# Binder variants against a Flavobacteriaceae CAP domain-containing protein

Target, the CAP domain-containing protein from Flavobacteriaceae bacterium: MSKKLLFLALPLLFFLSSWSGDKPVYTFTADEVSVSNQLIDMVNDYRLSIGLDALKRCKIADDLAAEHTYYMASQGQISNDHFENRLETLENKKDIEDISENMGYGNSAEETMEAYLNNVWLKVNVEGDYTCTGVAVKKDQNGKYYFTQIFYK

Starting minibinder: LSGLSKEEKQEIIEILEEEIDEVYDPLIEAAEGAISSTGGVPFSIPAALKQRKSRAKLAVRKAIR

Computed backbone of the complex, before any changes:
């Protein structure tokens, strides 16, 4: 989208089309959206029940979670690959104080929330000093969901 | 830290980040070895330690900026 905007309209249309058409689009079904909403609600219900503040759902965390959930689904396994890239993205855009992530693979938001509370490494993130969260969920061919949840302050 | 140049602050960050590596890398290696011996689980200890290592480096950068 550079200094060549004065070229013929055809090259400009090609650049705009390539630029728009090349960006990944992460889409989710109504079911996947509902499951992501359930998980955020369960996390916030838990936080309130122990005297913590509810987390706000923040678009950048949702967008980063979407990218990573698609990645995990494409690999057929959960992973923390590229966590430093997500940290750097948030650091550059929001000047954050801290970030953490939980990942899961399971049958429901309820099962995932139970796993969060039964694993000290996941639970500490749920209870962390954060202000924002984001979640994305993708169902695979086995009928199970990949979850990515990002927390930041 | 007031009174330090940008270059001096960066040098301190690099020293502290190297110390963070020295603390976390053996723990990550030991945790990865233990999982290989017993079979891994989705919410693995090595992943949690790697996350904390990166977060510790963030905290250093925020403290010294």

All structures and outcomes here were computed rather than measured, with each effect judged by comparing predicted interfaces.

## The helix face against target F83 and L87

The double change L49→F/Q51→R was expected to hurt badly relative to the starting design, which served as the parent. Binder Q51 had rested against target F83, S100 and E101 and hydrogen-bonded to the E101 backbone, while binder L49 had no lasting contact. The variant could not be placed reliably on the target. Losing the glutamine's fit was a plausible cause, but the two changes were not separated.

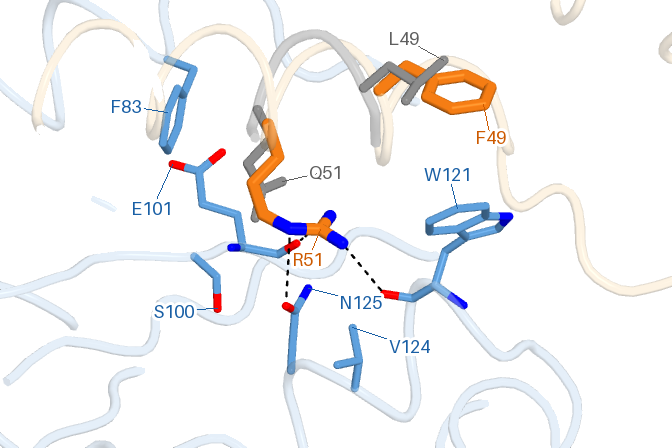
Q51→R and L49→F near target F83, E101 and W121, with old side chains in gray, new ones in orange and target residues in blue. In every panel, a dashed line is a polar contact in that particular model; the discussion ignores those that don't recur across predictions.

S54→Y/R61→N was also expected to hurt severely. In the parent, the small binder S54 lay against target F83, and binder R61 formed a salt bridge with target E91. The variant added a bulky ring at one position and removed a positive charge at the other. No dependable binding mode emerged to show which mattered.

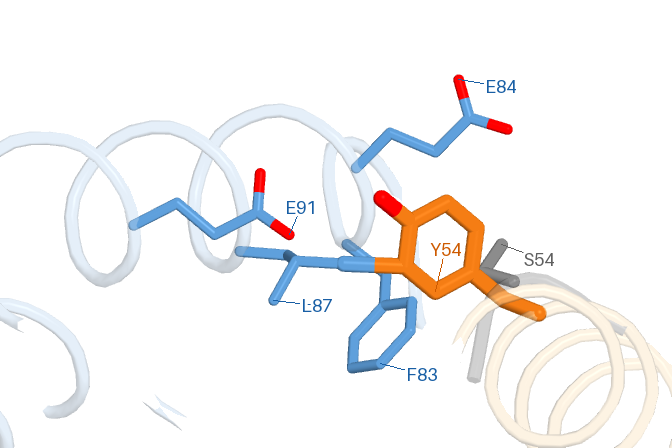
S54→Y beside target F83, E84, L87 and E91.

On its own, S54→R was expected to hurt greatly. Arginine replaced the serine beside target F83 with a long, charged side chain, and the binder's placement became uncertain. Together with the tyrosine variant, this suggested that position 54 had little room for a large residue.

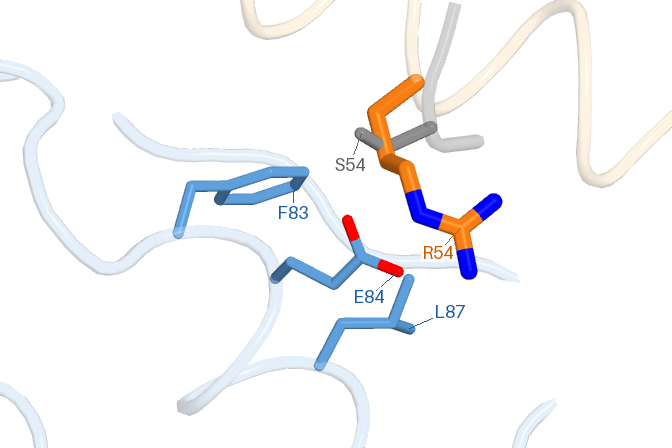
S54→R with target F83, E84 and L87.

The prediction for L58→R was that it would hurt substantially. Binder L58 had nestled among target L87, E91 and I96, whereas the arginine variant had no trustworthy docked arrangement. Although target E91 offered an opposite charge, L87 and I96 are nonpolar and probably suited a leucine better.

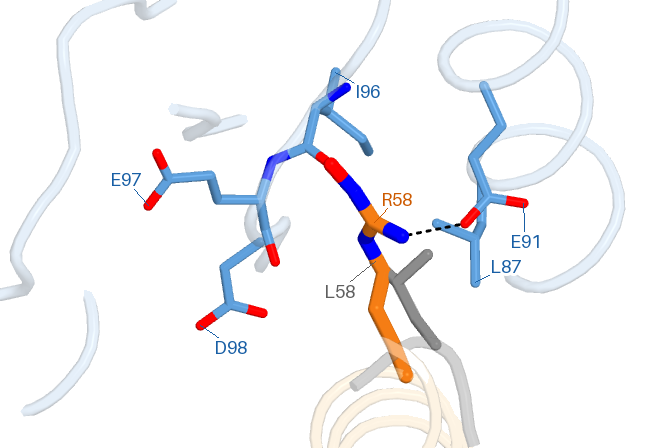
L58→R among target L87, E91 and I96.

Q51→L was expected to do considerable harm. Leucine is close to glutamine in size, but its side chain cannot hydrogen-bond to the backbone of target E101. The modelled complex was too uncertain to reveal new contacts. A reasonable inference was that nonpolar contact with target F83 could not replace a well-placed amide.

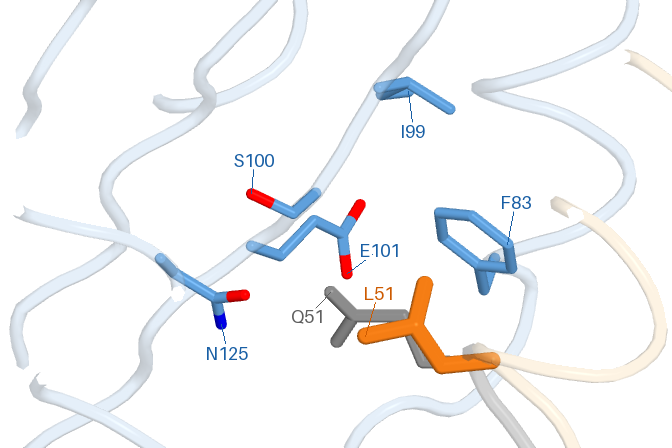
Q51→L near target F83, S100 and E101.

## The acidic stretch from target E91 to D98

R55→N/K62→L was expected to make little difference, and the parent was kept. Binder R55 had lain against target F83, I99 and S100, paired with D98, and hydrogen-bonded to Y130 and the I99 backbone. Asparagine kept that backbone bond and hydrogen-bonded to target D98, which may have compensated for the lost contacts. Binder L62 only grazed target I96 and E97, giving up the lysine's salt bridge to D95 and its bond to the I96 backbone.

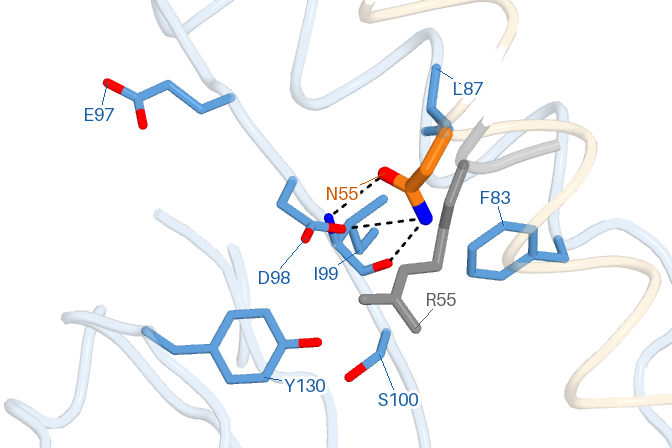
R55→N with target F83, D98, I99 and Y130.

L58→N was expected to hurt. Of the leucine's target partners, L87, E91 and I96, asparagine retained only L87. Target E91 also switched its salt bridge from binder R61 to K62. As with arginine, a polar side chain seemed a poor cover for this largely nonpolar patch, though the predicted cost was smaller.

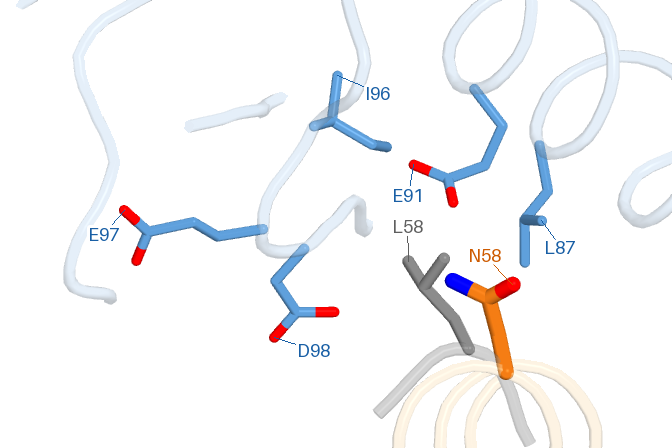
L58→N beside target L87, E91 and I96.

## The patch at target M103 and L122

F43→N was expected neither to help nor to hurt, and was not retained. The binder phenylalanine had leaned on target M103 and L122. Asparagine still touched L122, hydrogen-bonded to the M103 backbone, and used its own backbone to bond with target N119. These polar contacts may have offset the missing ring and the lost packing of binder A47 on target N80 and binder Q51 on target E101.

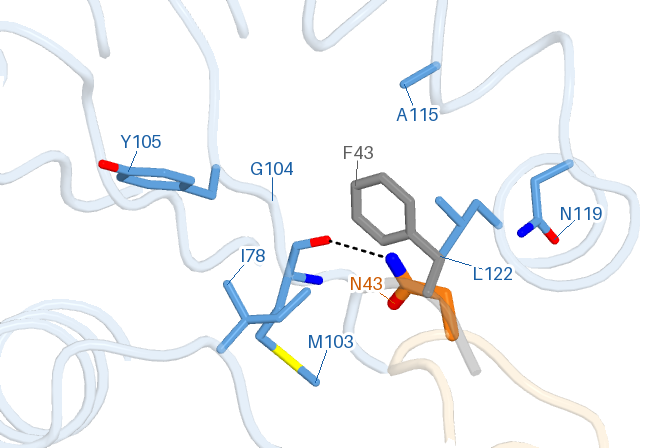
F43→N near target M103, N119 and L122.

## Binder arginines facing target D98 and E91

For R55→H, the expected harm was large. The arginine had linked target D98, I99 and Y130, and with histidine no reliable complex was predicted. Since asparagine had been tolerated here alongside K62→L, lost charge seemed an incomplete explanation. The rigid ring may have been unable to bond with the target I99 backbone as both other residues did.

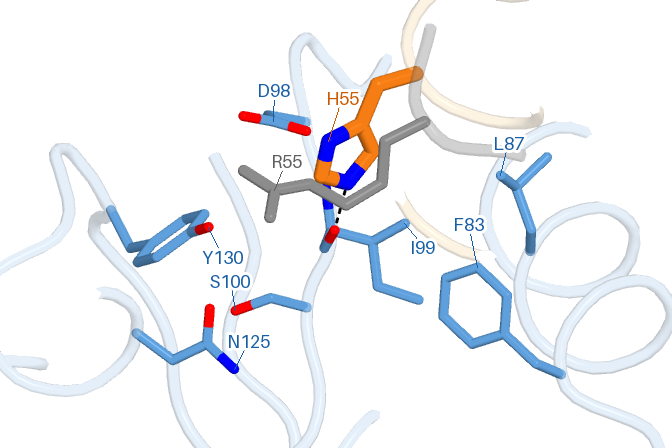
R55→H among target F83, D98, I99 and Y130.

R61→K was expected to have essentially no effect, so the parent stayed. Lysine kept the positive charge, but it lost the salt bridge to target E91 and found no stable partner instead. That ion pair therefore appeared dispensable, as salt bridges exposed to water often are.

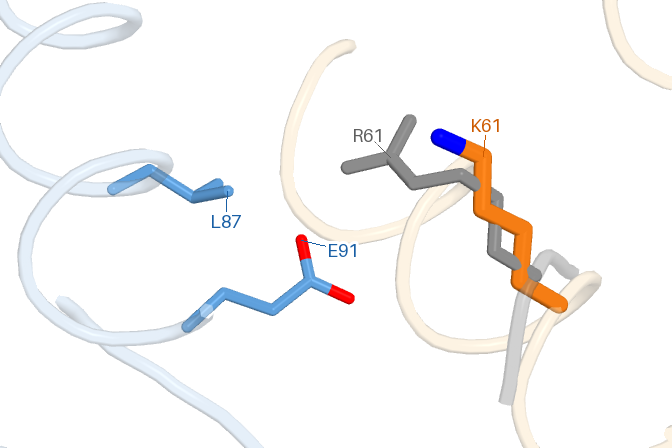
R61→K beside target L87 and E91.

## Around target W121 and N80

With I45→V, the expected effect was negligible, and the change was dropped. Valine is one carbon smaller than isoleucine and still sat against target W121. Farther along the helix, binder R55 lost its packing with target F83 and S100, and binder L58 with target L87, at no evident cost.

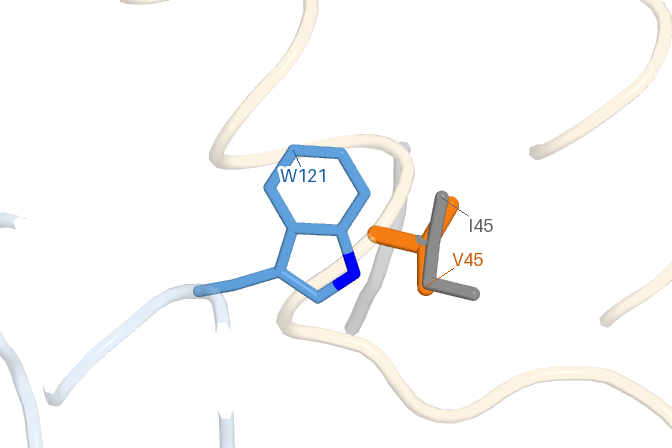
I45→V next to target W121.

A47→T was expected to help, and this variant became the parent. Alanine had touched target N80 and hydrogen-bonded to it through the binder backbone. Threonine kept the packing without that bond, while binder Q51 gained a hydrogen bond to N80. Binder F43 lost contact with target M103, and binder R55 with target F83 and S100. The somewhat larger side chain may have seated the helix better around N80, though this mixed exchange did not clearly explain the gain.

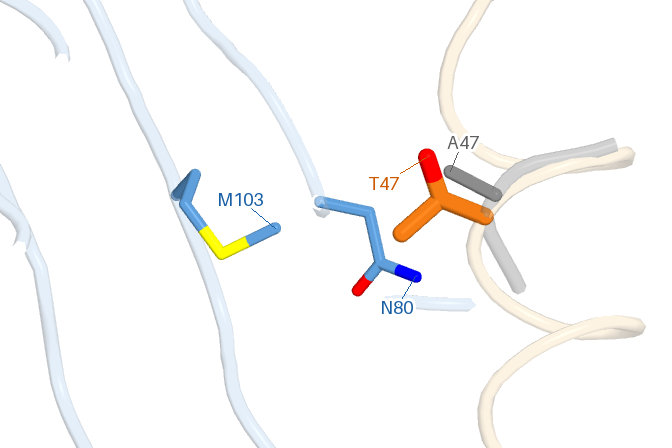
A47→T with target N80 and M103.

Added to that parent, I45→F was expected to help as well, and it was carried forward with T47. Both the old and new side chains contacted target W121, and binder S44 now also touched target L122. A flat aromatic ring probably offered the tryptophan a broader surface than either isoleucine or valine had.

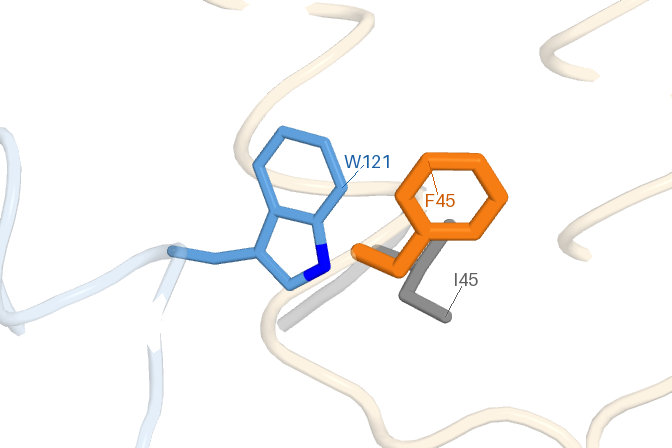
I45→F against target W121.

## Binder positions 51 to 54 along target F83

Q51→N/S54→F was expected to hurt sharply. In this parent, binder Q51 hydrogen-bonded to target N80 and the E101 backbone, and binder S54 to target E84. Those bonds vanished as the binder shifted, leaving its N51 against target F83 and S100 and its F54 against target L87 and I99. Binder R55 also lost its hold on target I99, and binder T47 its packing with target N80. Either change could have been responsible.

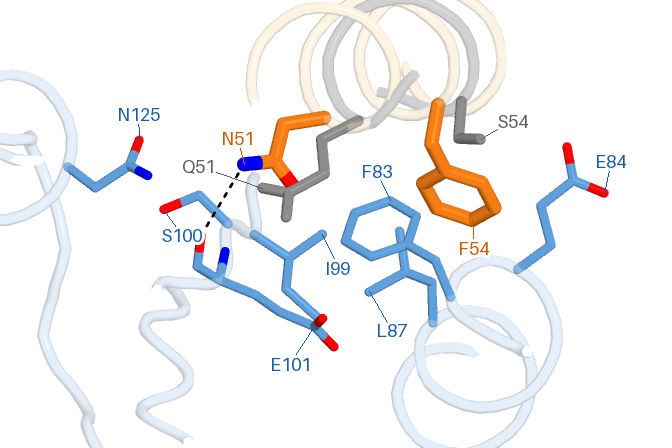
Q51→N and S54→F near target F83, E84, L87 and E101.

Made alone, S54→F was still expected to hurt a great deal. The ring reached target L87, I96 and I99, but gave up the serine's contact with F83 and hydrogen bond to E84. Binder Q51 lost its bond to target N80, and binder R55 its packing against target I99. As suspected for tyrosine and arginine, bulk here probably disturbed the surrounding fit, outweighing the added nonpolar contact.

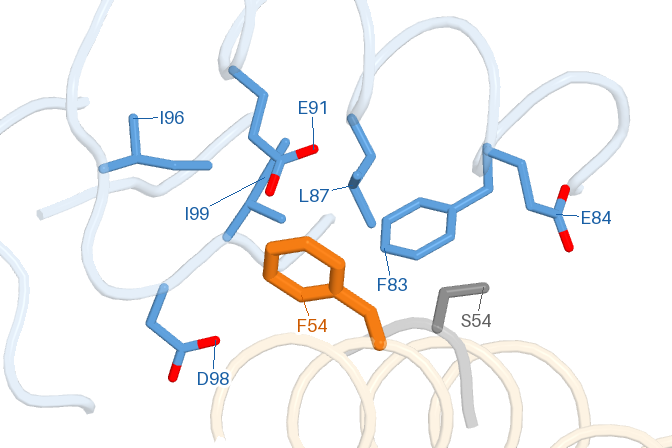
S54→F among target F83, E84, L87, I96 and I99.

The pair Q51→N/R52→M was expected to hurt markedly. Binder N51 kept the bond to the target E101 backbone but not the one to N80, and binder M52 settled against target W121, which the arginine had only brushed. Binder S54 lost its bond to target E84, and binder R55 its bond and packing with target I99. The shorter residue at 51 may have pulled the helix out of register, although this variant could not isolate that effect.

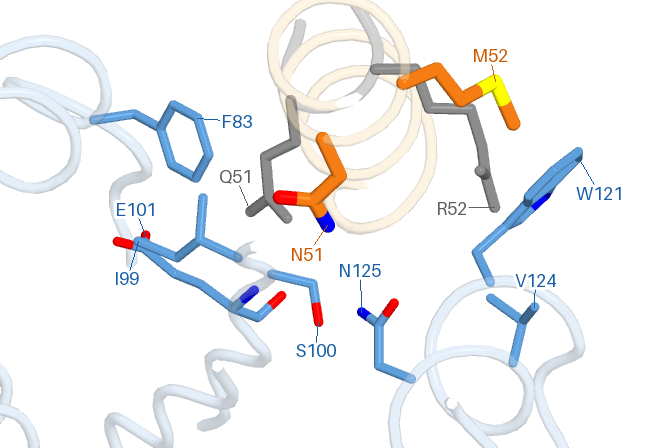
Q51→N and R52→M with target F83, E101 and W121.

## The helix turns facing target W121, N80 and E101

F45→E was expected to hurt heavily. Glutamate still lay against target W121, but presented a charged group where an aromatic face had been. Binder F43 moved from target I78 and S79 to M103, W121 and L122, and binder S44 lost a hydrogen bond to target N119. Valine, isoleucine and phenylalanine had all been accommodated, so the tryptophan apparently favored a nonpolar partner.

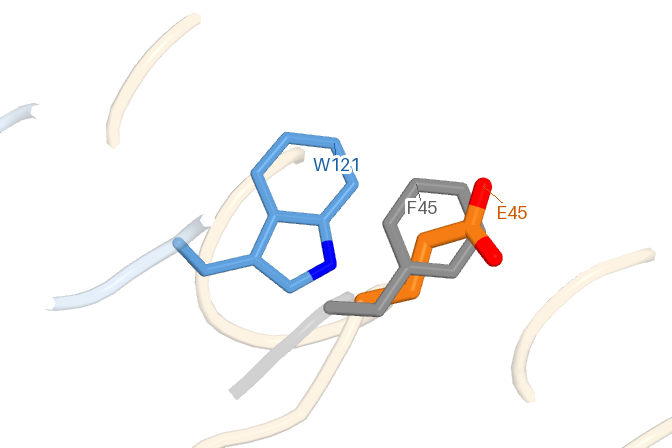
F45→E beside target W121.

P46→V/R52→M was expected to help, and both changes joined the parent. Binder V46 made glancing contact with target N80, where proline had no steady partner, and binder M52 only skimmed target W121, much as arginine had. Target N80 gained packing from binder F43 and hydrogen bonds from binder T47 and K50, while losing its bond to binder Q51. A salt bridge from binder R65 to target D95 also disappeared. Replacing the rigid proline may have let the helix adjust around N80, but neither change could be credited alone.

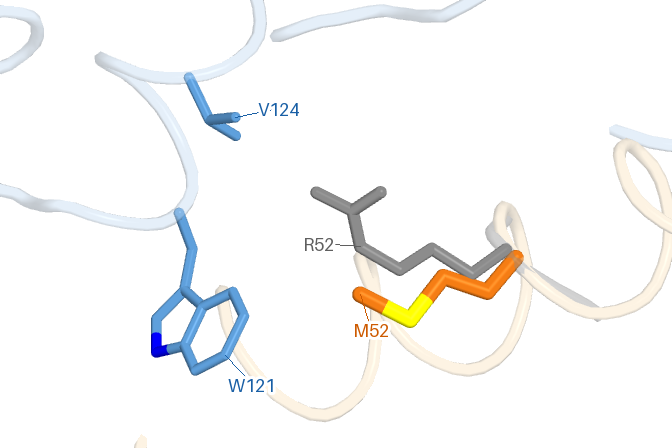
R52→M near target W121 and V124.

On that parent, Q51→N by itself was expected to hurt severely. Asparagine preserved the hydrogen bond to the target E101 backbone but rested on target S100 instead of F83. Binder R55 lost its contact with target F83 and its bond to the I99 backbone, and binder T47 its packing with target N80. That backbone bond disappeared in every variant containing N51, suggesting that glutamine's extra carbon set a spacing on which its neighbors depended.

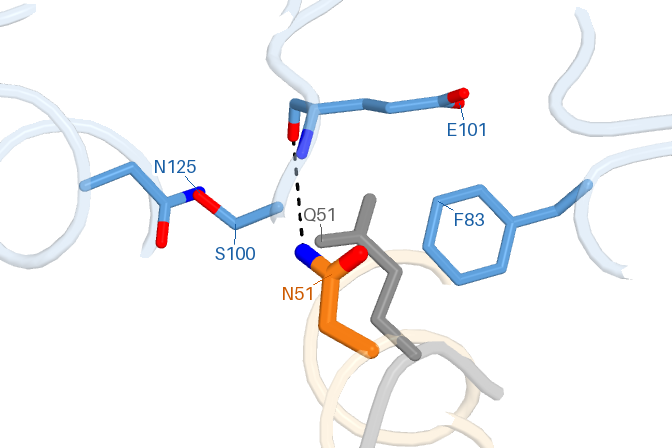
Q51→N with target F83, S100 and E101.

## The whole interface

The best design carried I45→F/P46→V/A47→T/R52→M. Together, these changes were expected to help greatly relative to the start, and the interface was predicted with confidence.

Its sequence: LSGLSKEEKQEIIEILEEEIDEVYDPLIEAAEGAISSTGGVPFSFVTALKQMKSRAKLAVRKAIR

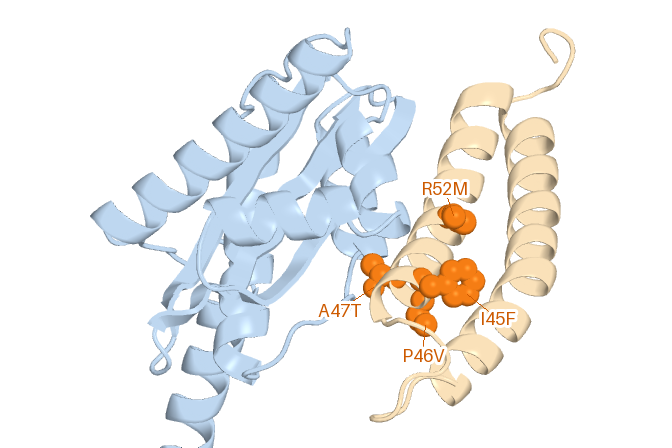
The final complex, with the target in pale blue, the binder in pale orange and side chains that differ from the start as orange spheres.

The predictions favored a helix closely fitted around target F83, carried by binder positions 51, 54, 55 and 58. Position 51 favored glutamine, apparently for both its length and its amide bond to the target E101 backbone. Position 54 favored a small serine, able to sit by target F83 and bond to E84. At 55, arginine engaged target D98 and the I99 backbone, as did asparagine in a tolerated double change. Position 58 favored a nonpolar leucine against target L87 and I96.

Toward the start of that helix, the predicted gains came from an aromatic ring at binder 45 against target W121, threonine at binder 47 beside target N80, and the binder V46/M52 pair. Binder positions 43, 61 and 62 appeared more forgiving in the few changes tried. The predictions argued against bulk at 54, asparagine or leucine at 51, histidine at 55, polar or charged residues at 58, and a negative charge at 45.